The binder covers a surface of beta strands and connecting loops on an HU family DNA-binding protein from Alphaproteobacteria. Arginines and a lysine give one part of this surface a positive charge, while the other is a long hairpin with glycine, proline and aliphatic side chains.

Target sequence: MNKNDLVTQVAEKASLNKAQAGAAVDAVFATITEALKAGDEVRIVGFGNFVVTERAASEGRNPQTGEPLKIAASKQPKFRVGKGLKDAVNG

Starting binder, a 92-residue minibinder: SLEELLKEAEELEEKFDEAKITGEYKDENYKKLKEILERFEKMMKEKFPKIAEFLRELREKAEKKYKENMKADLGTIVDVVIFNLKEVRSNQ

Predicted complex (target, then binder):
């Protein structure tokens, strides 16, 4: 299922036309992205949580020379599956 | 194998990421990190002895952090382990 298929299903389930459903789906993902960029979480009860974990800068080694190699700091967007979604898939 | 160890390290990384969110750090995650470091060090002793020595130092550092109850810092050591597993893979 791709995004267009998702939009089609949302249109049917929500009794929307395709243009309305497309705008709604786009707005959901844009809102989640903006929240995570701002350092916030998105918690959807019964489904899951969108969160960001941070990884500090650190150092590894060149295997041949043993010289230090930098590992850049990063932010890791994560989705934590909620119990409701896990149970529904296994149900 | 190196690929199996990388997979195990990435799974452990997810556990430390989860612990960072929940604040709950399990002793089993440190024990797994120690096991990964020991296996990786053993694999590297002949072909990449400088990496083997570095991994021994990381293992000692992990033990110190664990004993000092600095369990959040163990996640950084996992990141370094994953980085060097990938570096070794690229050099084979």
């Amino acid at each position: 299922m791709n995004k267009n298929d998702l939009v089609t299903q949302v249109a049917e389930k929500a009794s929307l036309n395709k243009a309305q459903a497309g705008a709604a789906v786009d707005a959901v993902f844009a809102t989640i992205t903006e929240a995570l960029k701002a350092g916030d979480e998105v918690r959807i009860v019964g489904f899951g949580n969108f969160v960001v974990t941070e990884r500090a800068a650190s150092e590894g080694r060149n295997p041949q020379t043993g010289e230090p190699l930098k590992i850049a700091a990063s932010k890791q967007p994560k989705f934590r599956v909620g119990k409701g979604l896990k149970d529904a898939v296994n149900g | 194998s190196l690929e199996e160890l990388l997979k195990e390290a990435e799974e452990l990384e997810e556990k430390f990421d989860e612990a960072k969110i929940t604040g709950e750090y399990k002793d089993e995650n440190y024990k797994k990190l120690k096991e990964i470091l020991e296996r990786f060090e053993k694999m590297m002793k002949e072909k990449f002895p400088k990496i083997a020595e570095f991994l021994r130092e990381l293992r000692e550092k992990a033990e110190k952090k664990y004993k000092e109850n600095m369990k959040a810092d163990l996640g950084t050591i996992v990141d370094v382990v994953i980085f060097n597993l990938k570096e070794v893979r690229s050099n084979q």

All structures and binding effects described here are computed, and none has been measured. Each variant is made from the best design so far, the current lead, and compared with it. Mutated positions are always the binder's.

## Positions 50 and 83

What happens with K to R at position 50, in helix 3, and F to L at position 83, in helix 4?

Predicted binding is much weaker, and both mutations are dropped. In the lead, binder K50 hydrogen-bonds to the backbone of target T65, while binder F83 rests on target G60, L69 and I71. The variant cannot be placed reliably on the target, so its contacts are unknown. Leucine may cover that patch less well, but neither mutation can be singled out.

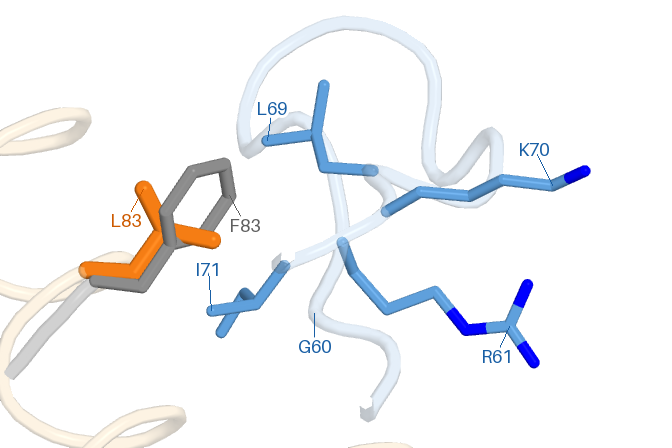
F to L at position 83 is shown with the old side chain in gray, the new one in orange and target G60, L69, I71 and neighbors in blue. Only one of the repeated predictions is pictured each time, with dashes for its possible hydrogen bonds; the text counts only contacts that most of the models share.

## Positions 17 and 87

How does the design respond to D to T at position 17, in helix 1, with E to F at position 87, in helix 4?

The pair is computed to be strongly unfavorable and is discarded. Binder D17 forms salt bridges with target R55 and K78, which neutral threonine cannot do, and binder E87 lies against target P63 and L69. No dependable model of the complex emerges, so the lost charge pairing is only a possible cause.

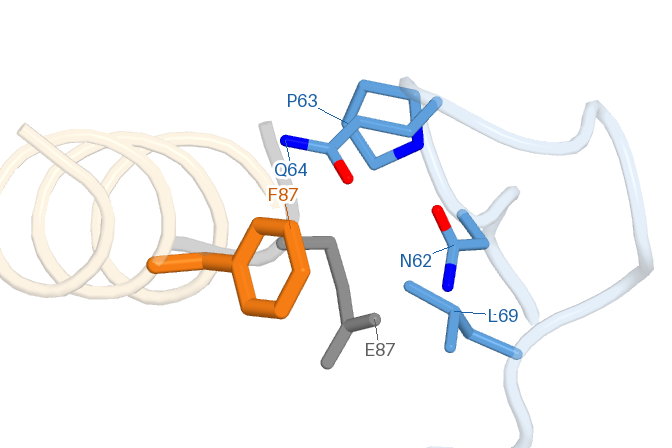
E to F at position 87 appears beside target N62, P63, Q64 and L69.

## Position 20

What does K to Q at position 20, in helix 1, do?

It is predicted to strengthen binding and joins the lead. Glutamine keeps lysine's hydrogen bond to the backbone of target E54 and adds packing against target T53. A neutral amide may also suit this positively charged region better.

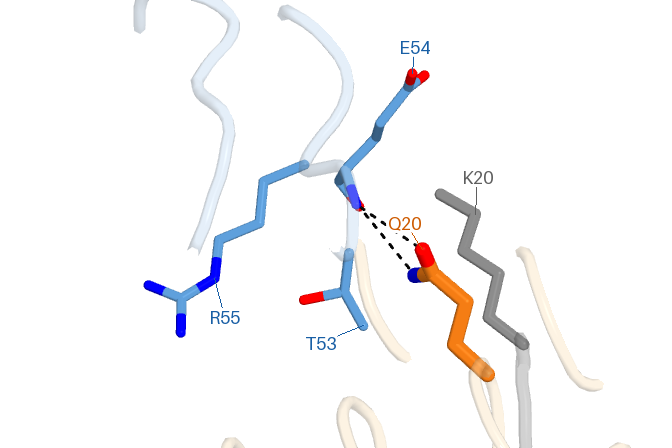
K to Q at position 20 is drawn with target T53, E54 and R55.

## Position 79

What follows from D to N at position 79, in helix 4?

Predicted binding is stronger, and the mutation is kept. Both side chains lie against target R55, and the aspartate makes no salt bridge there that could be lost. The contacts do not explain the gain.

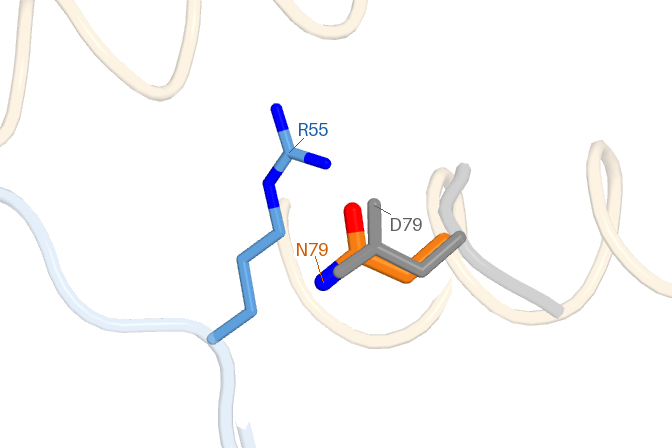
D to N at position 79 sits next to target R55.

## Positions 7, 13 and 80

How does a variant fare with K to R at position 7, E to R at position 13 and V to I at position 80?

The combination is computed to be favorable, and all three carry forward. In helix 4, the larger isoleucine keeps valine's contacts with target E59 and I71 and also reaches target S58, though binder N79 loses touch with target R55. In helix 1, position 7 makes no lasting contact, and position 13 still packs against target R55 but trades a salt bridge for a nearby like charge. Fuller packing at 80 might outweigh that repulsion, but no mutation is tested alone.

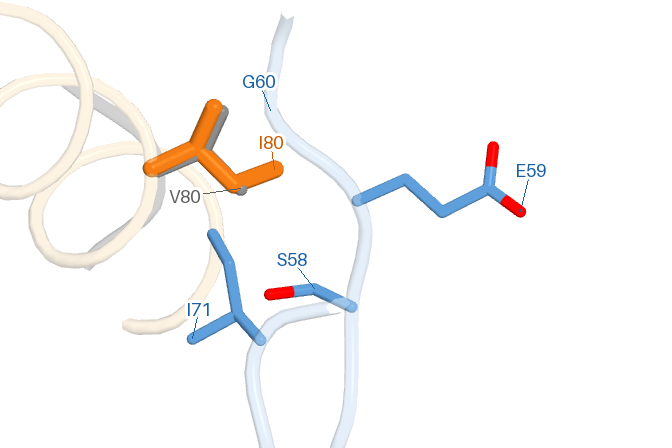
V to I at position 80 is shown with target S58, E59, G60 and I71.

## Position 83

What is the effect of F to P at position 83?

Predicted binding is far weaker, so phenylalanine stays. Proline touches only target I71, giving up G60 and L69, and binder K50 comes away from target T65 and G66. The broad ring probably matters for covering the hairpin, and proline may also distort helix 4.

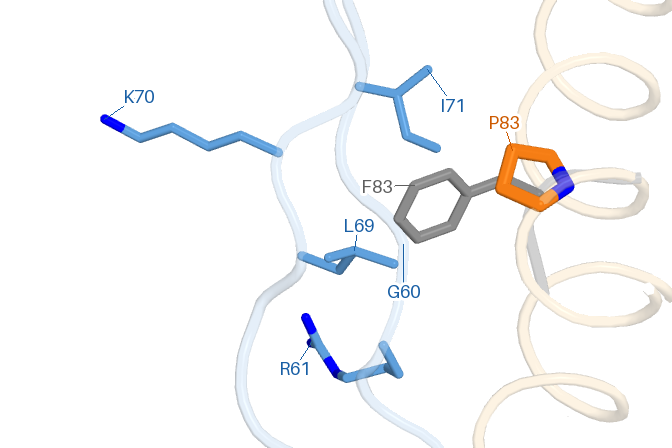
F to P at position 83 is drawn with target G60, L69, I71 and neighbors.

## Positions 21, 22 and 84

What comes of I to Y at position 21, T to E at position 22 and N to Y at position 84?

Together they are predicted to weaken binding greatly, and none is kept. In helix 1, binder Y21 retains isoleucine's contacts with target V51, T53 and R80 but loses K78, while binder E22 turns a glancing contact with target R80 into a salt bridge. In helix 4, binder Y84 keeps the hydrogen bond to the backbone of target R61 and adds packing on R61 and P63. Binder Q20, F48 and K50 each lose a contact, hinting that the bulky rings shift the fit, though the cause is not isolated.

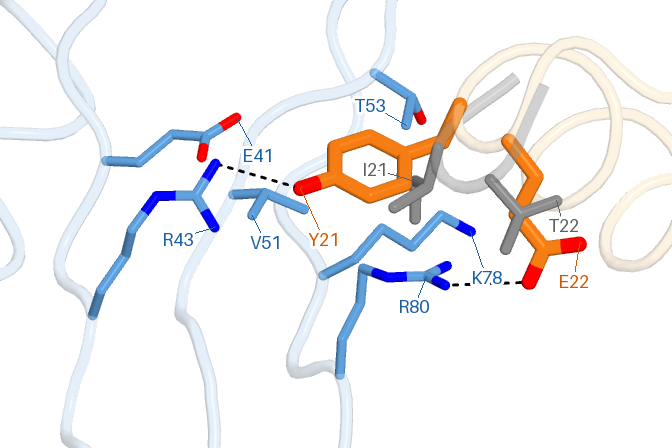
I to Y at position 21 and T to E at position 22 appear with target V51, T53, K78, R80 and neighbors.

## Positions 13, 14 and 48

What results from R to E at position 13, E to D at position 14 and F to M at position 48?

Predicted binding is weaker, and the lead stands. Binder E13 restores the salt bridge to target R55, the shorter D14 still pairs with target K78, and M48, in a binder loop, lies on target P63 as phenylalanine does. Binder I51 loses target R61, but the contacts offer no clear explanation. An added salt bridge does not guarantee a predicted gain.

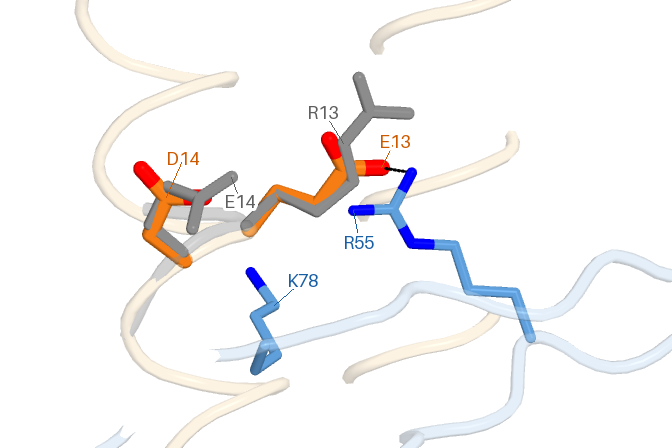
R to E at position 13 and E to D at position 14 are shown near target R55 and K78.

## Position 91

What does N to S at position 91, near the end of helix 4, change?

Predicted binding is essentially unchanged, and asparagine is retained. Either side chain only grazes target P63 and Q64, which fits a position at the rim of the interface.

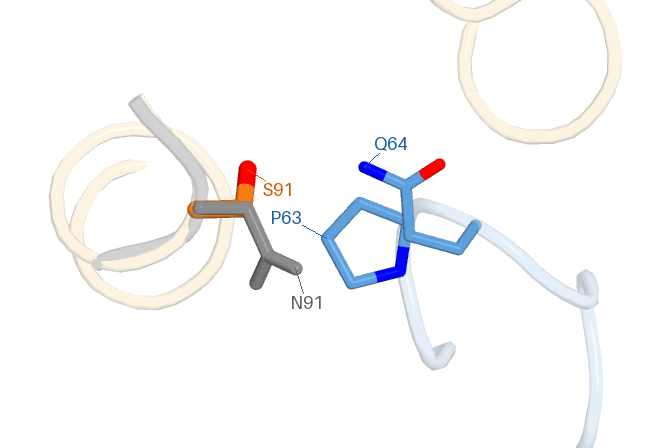
N to S at position 91 is drawn beside target P63 and Q64.

## Positions 21 and 82

How does I to V at position 21 work out alongside I to V at position 82?

The pair is predicted to strengthen binding and enters the lead. Binder V21 keeps only target R80, releasing V51, T53 and K78, and position 82 in helix 4 has no persistent target contact either way. Elsewhere, binder E14 gains a salt bridge to target R55, binder D17 meets target T53, and binder F48 reaches target Q64. Smaller side chains may let the helices settle better, though the credit cannot be divided.

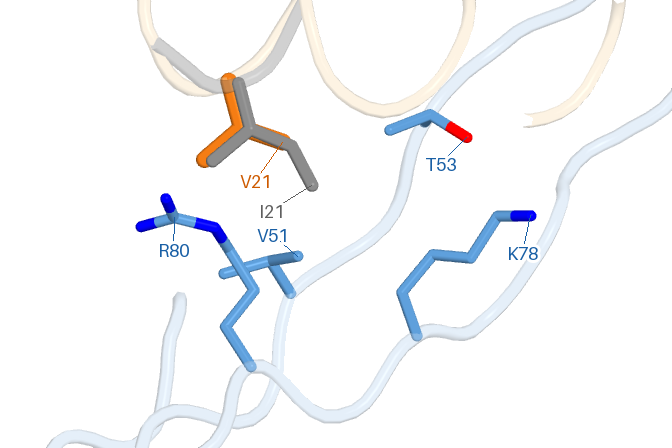
I to V at position 21 appears with target V51, T53, K78 and R80.

## Positions 21, 54 and 87

What happens with V to E at position 21, F to I at position 54 and E to K at position 87?

This variant is computed to be highly unfavorable and is set aside. Binder E21 gains a salt bridge to target R80, a hydrogen bond to T53 and packing on V51 and T53. Binder I54, in helix 3, keeps target R61 but loses G60, while binder K87 holds the same contacts as glutamate. The bridge from binder E14 to target R55 disappears. Partly burying a charge at 21 or reversing one at 87 could be costly, but the effects are entangled.

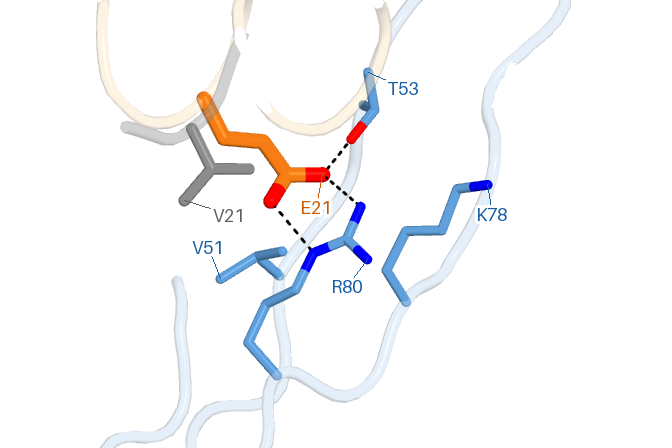
V to E at position 21 is shown against target V51, T53, K78 and R80.

## Position 54

How does F to P at position 54 affect the design?

Predicted binding stays about the same, and the lead is unchanged. Proline keeps target R61 but loses G60, and binder K50 and I51 also shed contacts, including the hydrogen bond to target T65. This is surprising for a proline in a helix, and suggests that these contacts contribute little.

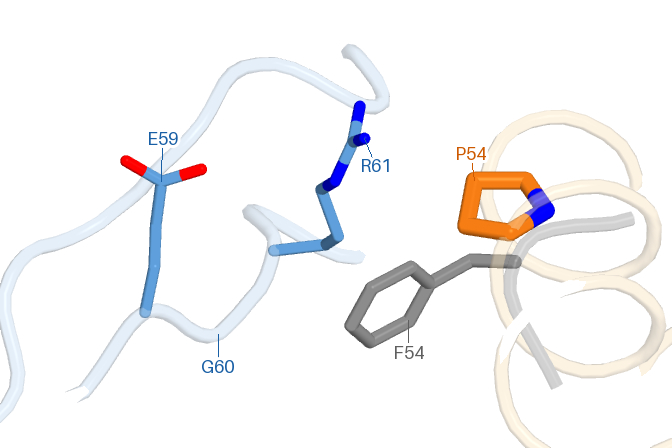
F to P at position 54 is drawn with target E59, G60 and R61.

## Positions 14, 83 and 87

What is the result of E to D at position 14, F to Y at position 83 and E to N at position 87?

Predicted binding is much weaker, so all three are left behind. Each position loses a target partner: R55 for binder D14, G60 for Y83 and L69 for N87. The shorter side chains may lack reach, and tyrosine's hydroxyl may suit the nonpolar patch poorly, but their shares are unknown.

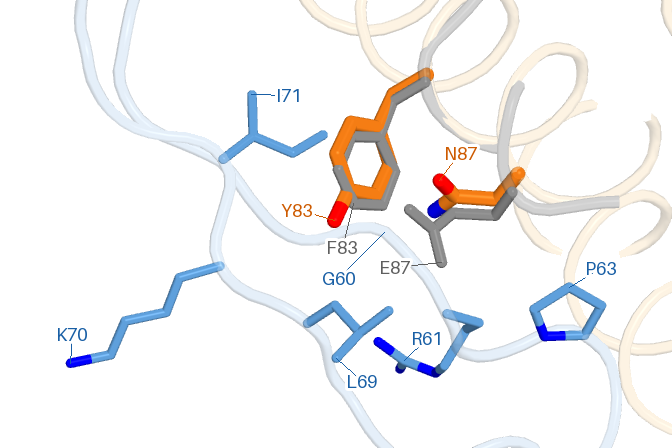
F to Y at position 83 and E to N at position 87 appear with target G60, P63, L69, I71 and neighbors.

## Leucine at position 51

What does I to L at position 51, in helix 3, do?

It is computed to be roughly neutral and is not adopted. Leucine loses target R61 but still packs on P63, so a different nonpolar shape seems acceptable here.

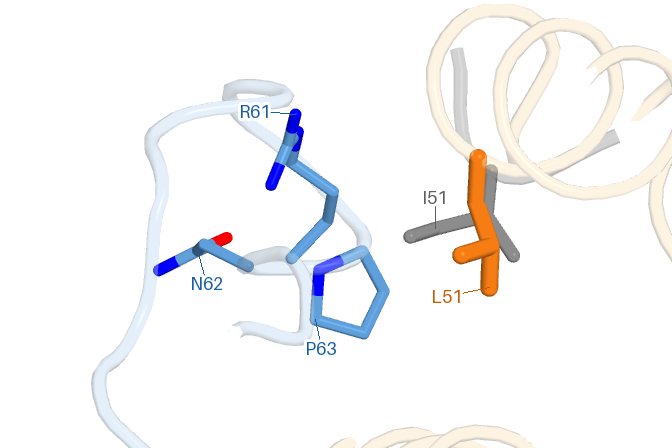
I to L at position 51 is shown with target R61, N62 and P63.

## Lysine at position 51

What about I to K at position 51?

This mutation is predicted to weaken binding sharply, so isoleucine stays. Lysine touches target P63 and replaces packing on R61 with a hydrogen bond to its backbone. Binder K50 loses its hydrogen bond to target T65, and binder I80 loses target E59. Since leucine also gives up the R61 packing, the likelier problem is a positive charge beside that arginine.

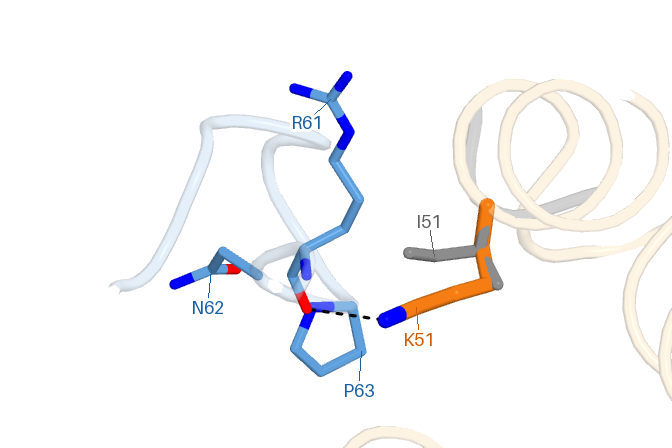
I to K at position 51 is drawn near target R61, N62 and P63.

## Methionine at position 54

What follows from F to M at position 54?

Predicted binding hardly changes, and phenylalanine remains. Methionine covers the same target residues, G60 and R61, although binder F48 loses target Q64. An aromatic ring appears unnecessary here.

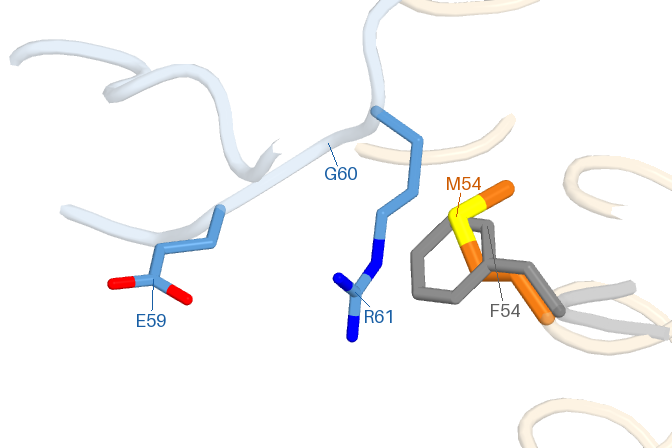
F to M at position 54 appears with target E59, G60 and R61.

## The best design and what the target favors

The best design carries R7, R13, Q20, V21, N79, I80 and V82. Its predicted binding is far stronger than the starting binder's, and its interface is modelled with confidence.

Its sequence: SLEELLREAEELREKFDEAQVTGEYKDENYKKLKEILERFEKMMKEKFPKIAEFLRELREKAEKKYKENMKADLGTIVNIVVFNLKEVRSNQ

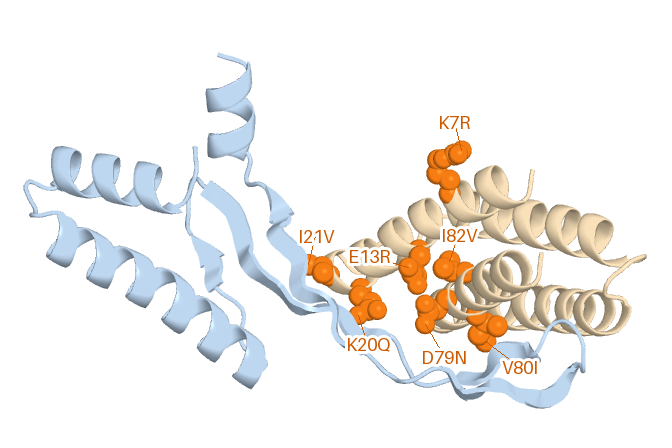
The whole complex shows the target in pale blue, the binder in pale orange and the side chains that differ from the start as orange spheres.

On the hairpin, the predictions favor nonpolar cover: binder F83 over target G60, L69 and I71, and an aliphatic residue at binder position 51 against target P63. Binder I80 extends that cover, although its benefit is seen only in combination. Binder N84 hydrogen-bonds to the backbone of target R61, and binder E87 lies over target P63 and L69. Position 54 tolerates methionine or proline, and position 91 tolerates serine.

On the basic strands, the favored design sets acidic binder E14, D17 and E18 against target R55, K78 and R80. Neutral amides are preferred at binder positions 20 and 79, and a small valine at 21 belongs to a favorable pair.

The predictions argue most directly against proline at binder position 83 and lysine at 51. They also caution against other replacements at 83, any replacement tried at 87, aspartate at 14, and bulky or charged residues at 21, though these are tested only alongside other mutations.